# Designing an antibody Fv against an archaeal plasmid stabilization protein

The target is a plasmid stabilization system protein from Archaea, or possibly one domain of it. The site spans two helical stretches and an arginine-bearing loop, with neighboring strand residues.

Target sequence: MTSFQVVVSESVRSLLADVDDKTERIIKDNLSKLESPYPGRGAGDKERLPVDGNEKYRLHIGRTWTAFYEIEDDENLVRVLEVLPIDEAHKRYGF

Starting Fv: VH: QVQLVQSGAEVKKPGSSVKVSCKASGYTFTSYNIEWVRQAPGQGLEWMGIIIPRSDGTDYNQRFKGRVTITADESTSTAYMELSSLRSEDTAVYYCARMGLFNDNYLDLWGQGTLVTVSS VL: DIVMTQTPLSLSVTPGQPASISCRSSQSVLLGDDDNQLHWYLQKPGQSPQLLIYEASNRASGVPDRFSGSGSGTDFTLKISRVEAEDVGVYYCMQSLQILLTFGQGTKLEIK

Backbone model:
Amino acid sequence: MTSFQVVVSESVRSLLADVDDKTERIIKDNLSKLESPYPGRGAGDKERLPVDGNEKYRLHIGRTWTAFYEIEDDENLVRVLEVLPIDEAHKRYGF
Amino acid sequence: QVQLVQSGAEVKKPGSSVKVSCKASGYTFTSYNIEWVRQAPGQGLEWMGIIIPRSDGTDYNQRFKGRVTITADESTSTAYMELSSLRSEDTAVYYCARMGLFNDNYLDLWGQGTLVTVSS
Amino acid sequence: DIVMTQTPLSLSVTPGQPASISCRSSQSVLLGDDDNQLHWYLQKPGQSPQLLIYEASNRASGVPDRFSGSGSGTDFTLKISRVEAEDVGVYYCMQSLQILLTFGQGTKLEIK
Repeated sequence: MTSFQVVVSESVRSLLADVDDKTERIIKDNLSKLESPYPGRGAGDKERLPVDGNEKYRLHIGRTWTAFYEIEDDENLVRVLEVLPIDEAHKRYGF
Repeated sequence: QVQLVQSGAEVKKPGSSVKVSCKASGYTFTSYNIEWVRQAPGQGLEWMGIIIPRSDGTDYNQRFKGRVTITADESTSTAYMELSSLRSEDTAVYYCARMGLFNDNYLDLWGQGTLVTVSS
Repeated sequence: DIVMTQTPLSLSVTPGQPASISCRSSQSVLLGDDDNQLHWYLQKPGQSPQLLIYEASNRASGVPDRFSGSGSGTDFTLKISRVEAEDVGVYYCMQSLQILLTFGQGTKLEIK
């Protein structure tokens, strides 16, 4: 079975260094779900964003966090661009 | 003391609106979210919606879409829930409760409840 | 929506005897590998609900140690080792994995 490699941006790396140990573990645990990055059957926590340009996706991490990512399908790679708390995600992406 | 104090009971006619207040004290208002939950007589608990006081962000149970508006006033540490187009089945006790930010997603403090009675 | 199903819906217990309440969710309420978003509340007669157990197994402040919670994923249990008169009320489980909070139907505990 083929799974995607997940890499994170510098902003995500910085966030993970700033949060407490429980939050870091929860975020990392949930980002590992992106080894299967496409929305589909399952918990429904992955969604394609209705934005123009490159295909972008989001992963809901409980009630609190949202990860925004892109899929590089030909390289089996997922790039996590941001992880934001829900209030900042609402401001930035309007949902 | 750390508490959520709600406005008093209301009797309303069908088709009208009600606005329930929830005043927080003893803690930093923007450090928690406020959730609204109702309970019809003899029934269970039903979530209505959330407000994030730091951003005024809200989300609602789809069952109430278009009828519920939740707001907050940081300067008075008070949240409000307004339910419009009232029907008899909206008769219930309405609670506010706080939920921790981030990873403490449980309702650790509840208001005393506000009975709203809708009758003709 | 995550449906929470409690059993039994009613429980009549002799004082000093144990009680056990089951809560099942229609899908996993795990946040990550270890963090169950499942909580238990007690609503005593005429009162607001109060938090008993958070994240499946942690007692809230002031909750006696005769209350314990267990389970993971989709199956959870609340136990009272020796029921006392003050434990009378309706017990609810709640999931908070999603924005939409959902509660079990409630289990009414009575003293017989």

H: and L: mark the binder's heavy and light chains, each numbered sequentially, and residues without a prefix belong to the target. All structures and binding outcomes here are computed, not measured. Each variant is built on and compared with the baseline, the best design so far.

## H:Ser55Lys + H:Asn103Leu + L:Asp34Leu + L:Leu101Tyr

In the starting Fv, H:Ser55 rests against Asp87, H:Asn103 hydrogen-bonds to Thr23 and touches Ile26, L:Asp34 grazes Arg25, and L:Leu101 lies against Arg63. This variant's predicted hold on the target is far looser than the baseline's. It cannot be placed reliably, and no single change can be blamed.

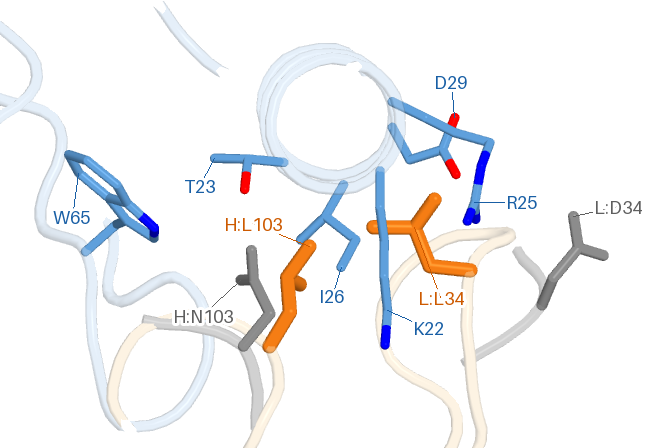
H:Asn103Leu + L:Asp34Leu overlaid on the baseline pose near Thr23, Arg25 and Ile26, with old side chains gray, new ones orange and target residues blue. These views use one predicted model apiece and draw its polar contacts as dashes; a bond that most other predictions lack is treated as absent in the text.

## H:Phe102Asn + H:Asn103Asp + L:Leu31Asp + L:Ser96Thr

H:Phe102 covers Thr64 and Trp65, H:Asn103 bonds to Thr23, L:Leu31 nestles against Ile26, Ile61 and Gly62, and L:Ser96 brushes Arg63. The changes seem to diminish predicted affinity sharply. No dependable complex emerges, perhaps because two hydrophobic contact residues turn polar at once.

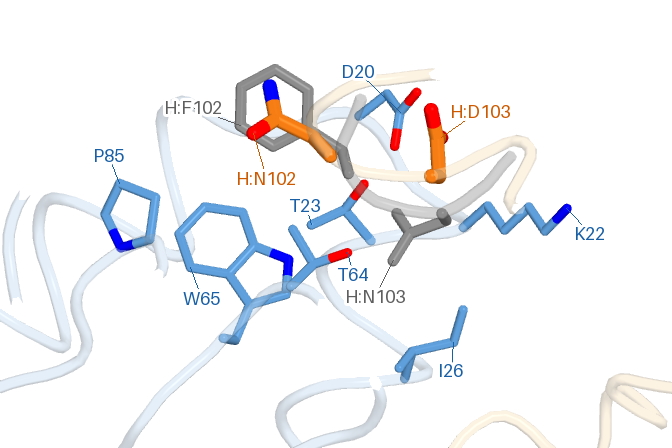
H:Phe102Asn + H:Asn103Asp overlaid on the baseline pose near Thr23, Thr64 and Trp65.

## H:Ile52Met + H:Thr58Phe + H:Asp104Ser + L:Gly32Lys

H:Ile52 contacts Asp87 and H:Asp104 forms a salt bridge with Lys22, while H:Thr58 skims His90 and L:Gly32 skims Asp29 and Asn30. When these changes are introduced, modelled binding declines steeply. The pose is uncertain, and removing Lys22's acidic partner is only one possible cause.

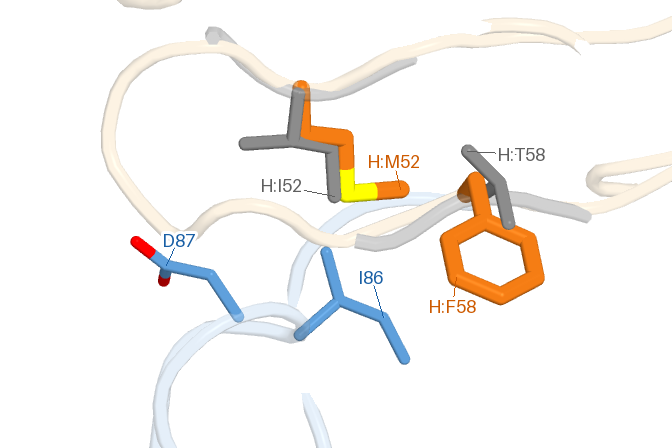
H:Ile52Met + H:Thr58Phe overlaid on the baseline pose beside Ile86 and Asp87.

## L:Leu31Phe

L:Leu31, in CDR-L1, sits among Ile26, Ile61 and Gly62. With phenylalanine here, predicted affinity slips a long way. The new contacts are unresolved, but the ring may be too bulky for this space.

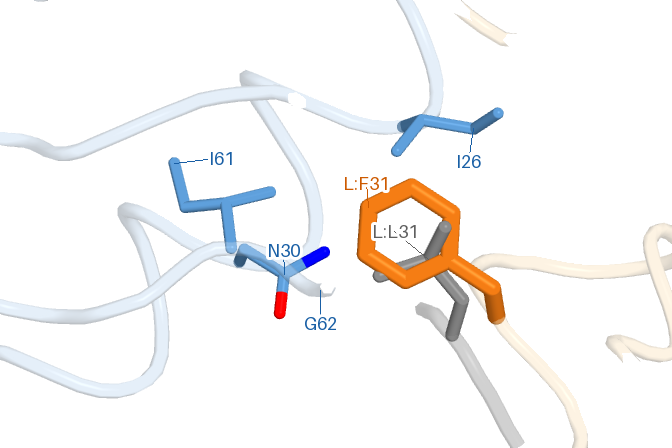
L:Leu31Phe with Ile26, Asn30, Ile61 and Gly62.

## H:Thr30Ser + H:Ser55Phe + H:Asn103Asp + H:Asn105Pro

H:Thr30 has no lasting contact, H:Ser55 meets Asp87, and H:Asn103 and H:Asn105 hydrogen-bond to Thr23 and Thr64 respectively. The set is predicted to underperform the baseline badly. Its placement is unreliable; proline might distort CDR-H3, though the other changes could matter as much.

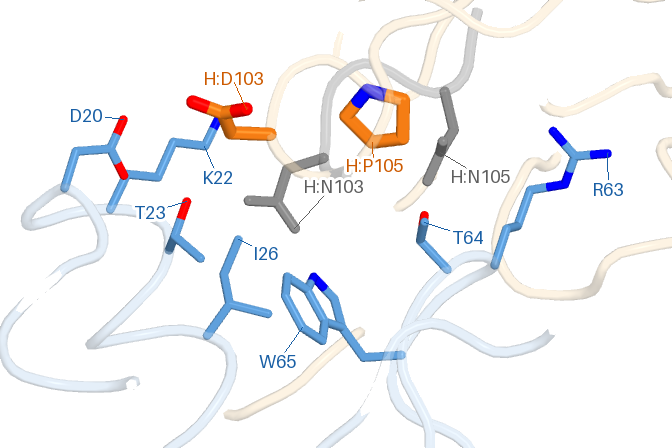
H:Asn103Asp + H:Asn105Pro near Thr23, Arg63 and Thr64.

## H:Glu35Asp

H:Glu35, in CDR-H1, forms a salt bridge with Arg63. The aspartate variant is predicted to be a worse binder than the baseline. The bridge survives, so the shorter side chain may simply reach the arginine with poorer geometry.

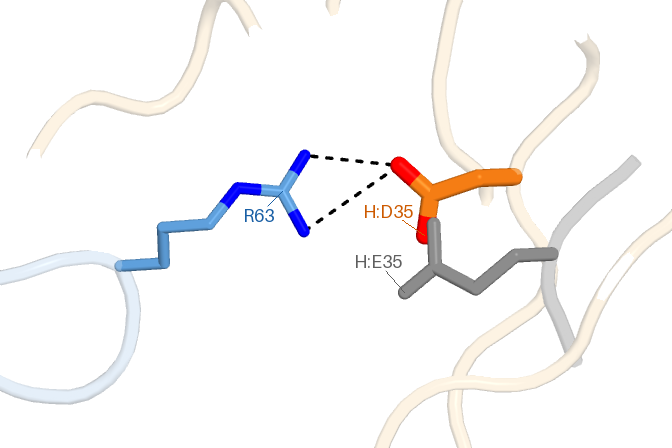
H:Glu35Asp beside Arg63.

## L:Asp34Tyr

L:Asp34, in CDR-L1, only just reaches Arg25. The variant's modelled hold is neither clearly firmer nor looser, and the change is not kept. Tyrosine lies against Arg25 and H:Asn103 gains a hydrogen bond to Trp65, but L:Leu97 loses its backbone bond to Arg63. These effects may cancel.

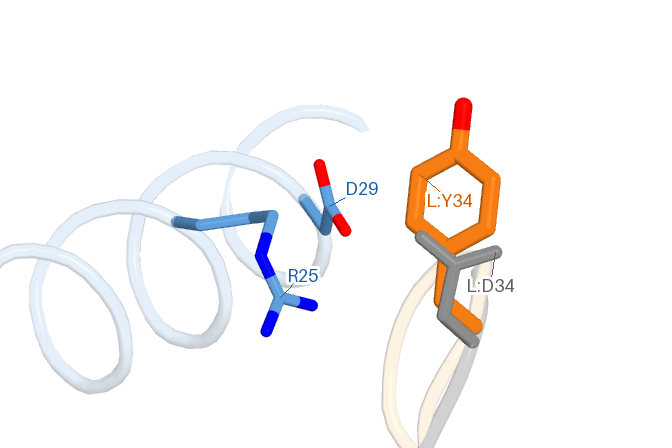
L:Asp34Tyr with Arg25 and Asp29.

## L:Leu31Ile

Here the leucine against Ile26, Ile61 and Gly62 gives way to its isomer. This appears to diminish computed affinity greatly and leaves no trustworthy pose. Since size and hydrophobicity hardly differ, the position probably depends on where the side chain branches.

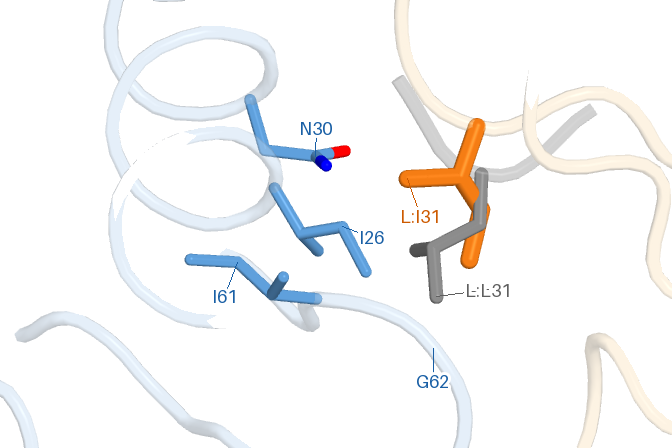
L:Leu31Ile overlaid on the baseline pose among Ile26, Asn30, Ile61 and Gly62.

## L:Leu31Lys + L:Gly32His + L:Leu97Phe + L:Ile99Thr

L:Leu31 occupies the Ile26 patch, L:Gly32 borders Asp29 and Asn30, and L:Leu97 and L:Ile99 make backbone hydrogen bonds to Arg63. With all four replaced, predicted binding declines severely. The complex is poorly defined; a charge on the hydrophobic patch is a plausible but unisolated cause.

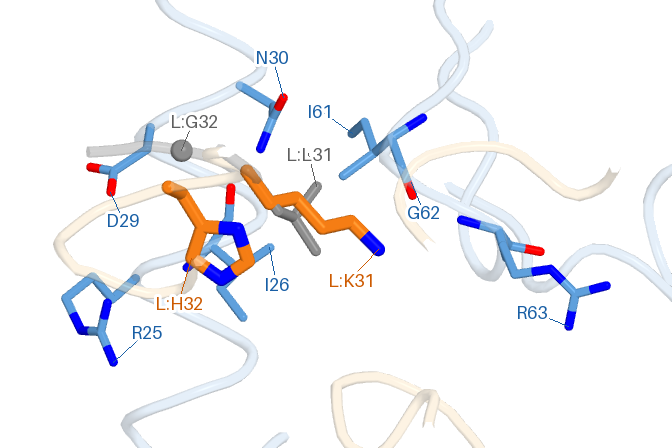
L:Leu31Lys + L:Gly32His overlaid on the baseline pose near Ile26, Asp29 and Asn30.

## H:Glu35Gln

This change swaps the acid paired with Arg63 for a neutral amide of similar length. Expected affinity falls far, and no reliable pose remains. Alongside the milder loss with aspartate, this suggests that charge matters most and reach second.

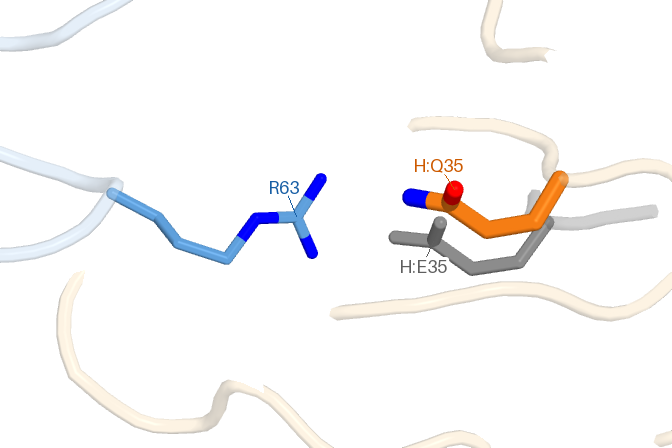
H:Glu35Gln beside Arg63.

## H:Met99Glu + L:Asp33Asn + L:Leu97Gly + L:Ile99Asp

H:Met99, L:Leu97 and L:Ile99 all contact Arg63, while L:Asp33 sits near the like-charged Asp29. In the prediction, this set underperforms the baseline. H:Glu99 gains a salt bridge to Arg63 and L:Asn33 an extra hydrogen bond to Asp29. However, L:Gly97 loses the backbone bond to Arg63 and L:Asp99 keeps only its backbone bond, so lost fit around the arginine may outweigh the added attraction.

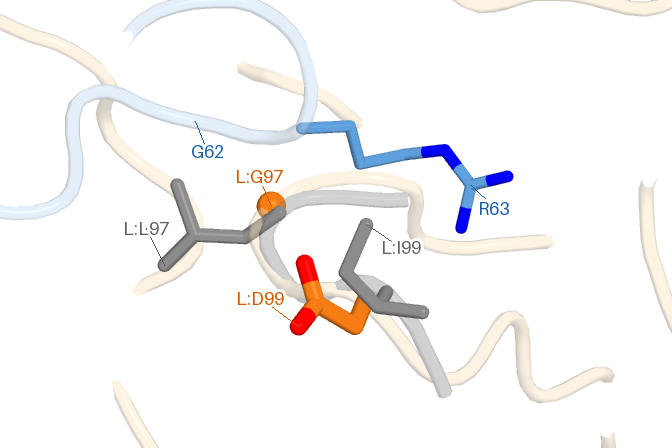
L:Ile99Asp + L:Leu97Gly with Gly62 and Arg63.

## H:Gly100Tyr + H:Phe102Leu + L:Gln98Tyr + L:Ile99Met

In CDR-H3, H:Gly100 has no consistent contact and H:Phe102 covers Thr64 and Trp65. In CDR-L3, L:Gln98 and L:Ile99 bond to Arg63 through backbone atoms. The variant is predicted to be a better binder and becomes the baseline.

H:Tyr100 still lacks a steady partner, H:Leu102 touches Thr64, and both light-chain positions keep their bonds, although L:Leu97 loses its own. New contacts link H:Ser55 to His90, H:Leu101 to Asp87 and H:Asn103 to Thr64. The loops may settle more favorably, but no one change can take the credit.

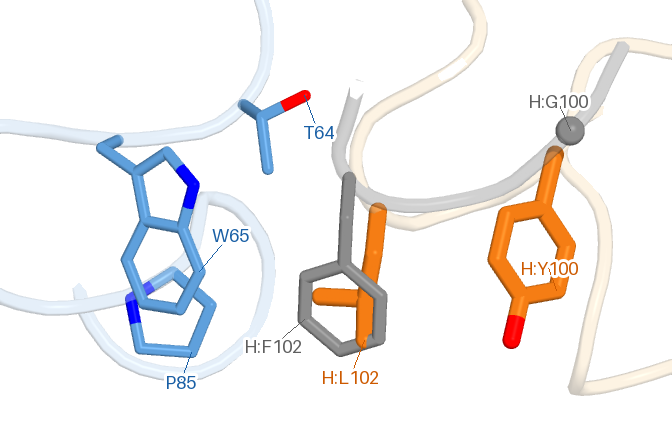
H:Phe102Leu + H:Gly100Tyr with Thr64, Trp65 and Pro85.

## H:Gly57Phe

H:Gly57, in CDR-H2, makes only glancing contact with His90. The variant's predicted hold is firmer than the baseline's, and the change is carried forward. The ring spreads over Ile86, Asp87 and His90, probably covering helix surface that glycine leaves bare. H:Ser55 shifts its hydrogen bonding from His90 to Asp87, and H:Ile52 leaves Ile86.

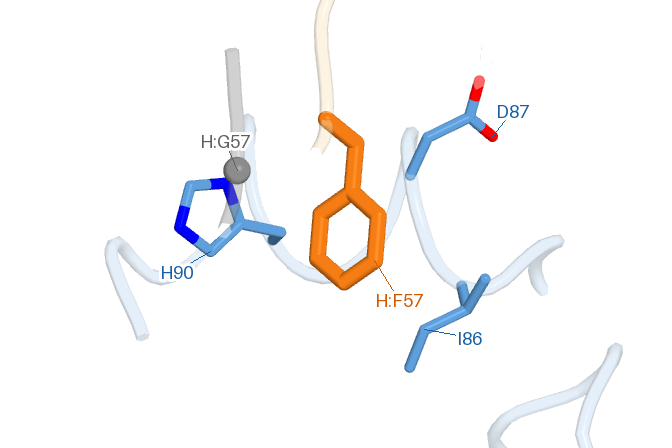
H:Gly57Phe with Ile86, Asp87 and His90.

## H:Asn105Phe

H:Asn105, in CDR-H3, touches Arg63 and hydrogen-bonds to Thr64. Phenylalanine seems to enhance modelled affinity and joins the baseline. It lies along Gly62, Arg63 and Thr64, while H:Leu101 takes over a backbone bond to Thr64 from H:Leu102 and H:Asn103 gains a bond to Asp20. Broader coverage of the loop likely repays the loss of the amide.

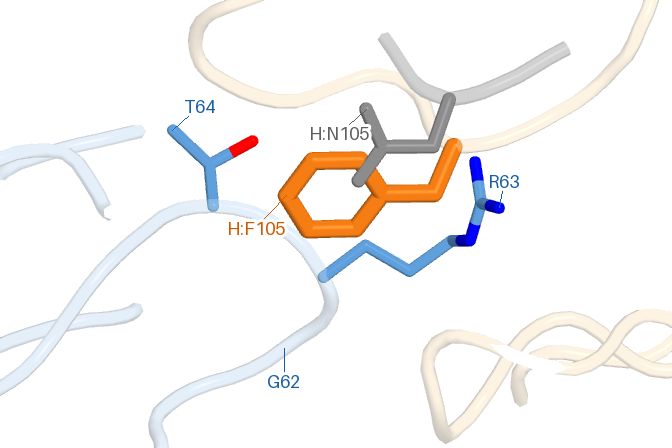
H:Asn105Phe with Gly62, Arg63 and Thr64.

## L:Leu101His

L:Leu101, in CDR-L3, flanks Arg63. When histidine is introduced, computed binding declines drastically and the pose becomes uncertain. A polar ring may fit poorly here, which would also agree with the earlier set containing tyrosine.

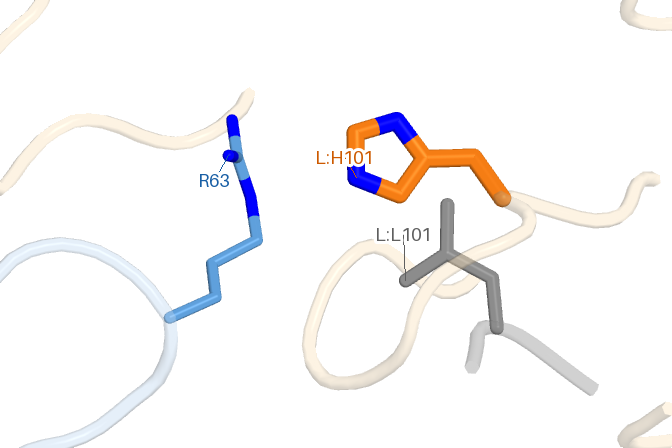
L:Leu101His beside Arg63.

## H:Ile52Arg

H:Ile52, in CDR-H2, leans on Asp87. With arginine here, predicted affinity slips. H:Arg52 forms a salt bridge with Asp87, but H:Arg54 loses its bridges to Asp87 and Glu88. The arginines apparently compete for one acidic patch.

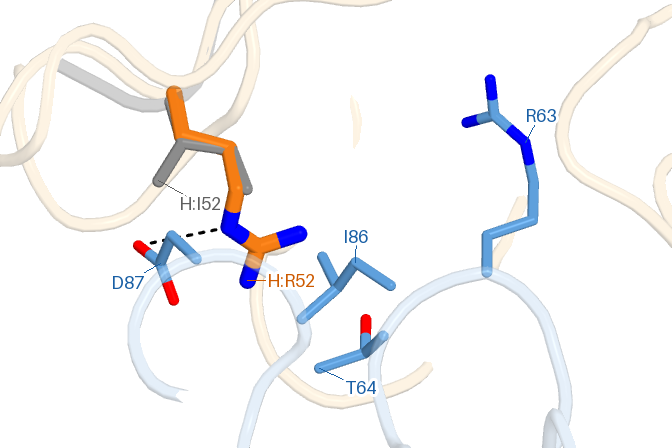
H:Ile52Arg with Arg63, Thr64, Ile86 and Asp87.

## L:Ser96Asp

L:Ser96, in CDR-L3, lies at the fringe of Arg63. The variant is expected to underperform the baseline. Aspartate stays peripheral and forms no salt bridge, while H:Phe105 loses contact with Gly62 and Arg63. The added charge may disturb the ring's seating.

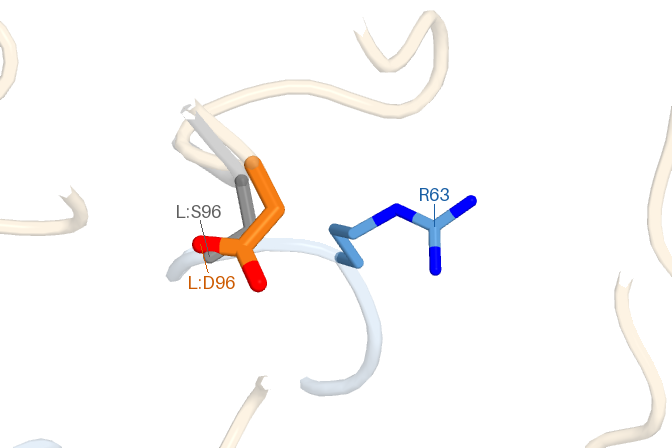
L:Ser96Asp beside Arg63.

## The resulting design

The best design carries H:Gly57Phe + H:Gly100Tyr + H:Phe102Leu + H:Asn105Phe + L:Gln98Tyr + L:Ile99Met. Its interface is modelled with confidence, and it is predicted to bind far better than the starting Fv.

Final Fv: VH: QVQLVQSGAEVKKPGSSVKVSCKASGYTFTSYNIEWVRQAPGQGLEWMGIIIPRSDFTDYNQRFKGRVTITADESTSTAYMELSSLRSEDTAVYYCARMYLLNDFYLDLWGQGTLVTVSS VL: DIVMTQTPLSLSVTPGQPASISCRSSQSVLLGDDDNQLHWYLQKPGQSPQLLIYEASNRASGVPDRFSGSGSGTDFTLKISRVEAEDVGVYYCMQSLYMLLTFGQGTKLEIK

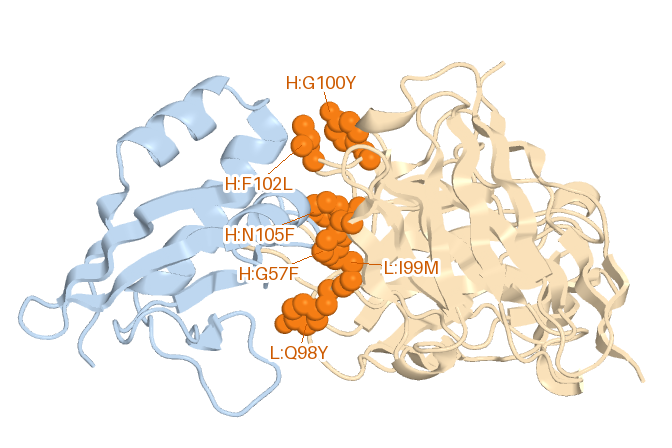
The final complex, with the target pale blue, the binder pale orange and side chains that differ from the start as orange spheres.

## What this target wants from a binder

The predictions favor an interface centered on Arg63, with glutamate's charge and reach at H:Glu35, nonpolar walls from H:Met99, H:Phe105, L:Met99 and L:Leu101, and backbone hydrogen bonds from CDR-L3.

On one side, they favor an aromatic ring at H:Phe57 over Ile86, Asp87 and His90, with H:Arg54 bridging Asp87 and Glu88. On the other, they favor leucine's particular shape at L:Leu31 against Ile26. The best design also retains salt bridges from H:Asp104 and L:Glu55 to Lys22 and from L:Asp35 to Arg25, though none is tested alone.

The predictions argue against shortening or neutralizing H:Glu35, reshaping L:Leu31, and putting a polar ring in place of L:Leu101. They also disfavor extra charges near Arg63 or Asp87, which already have partners, and prefer added nonpolar coverage that leaves those salt bridges in place.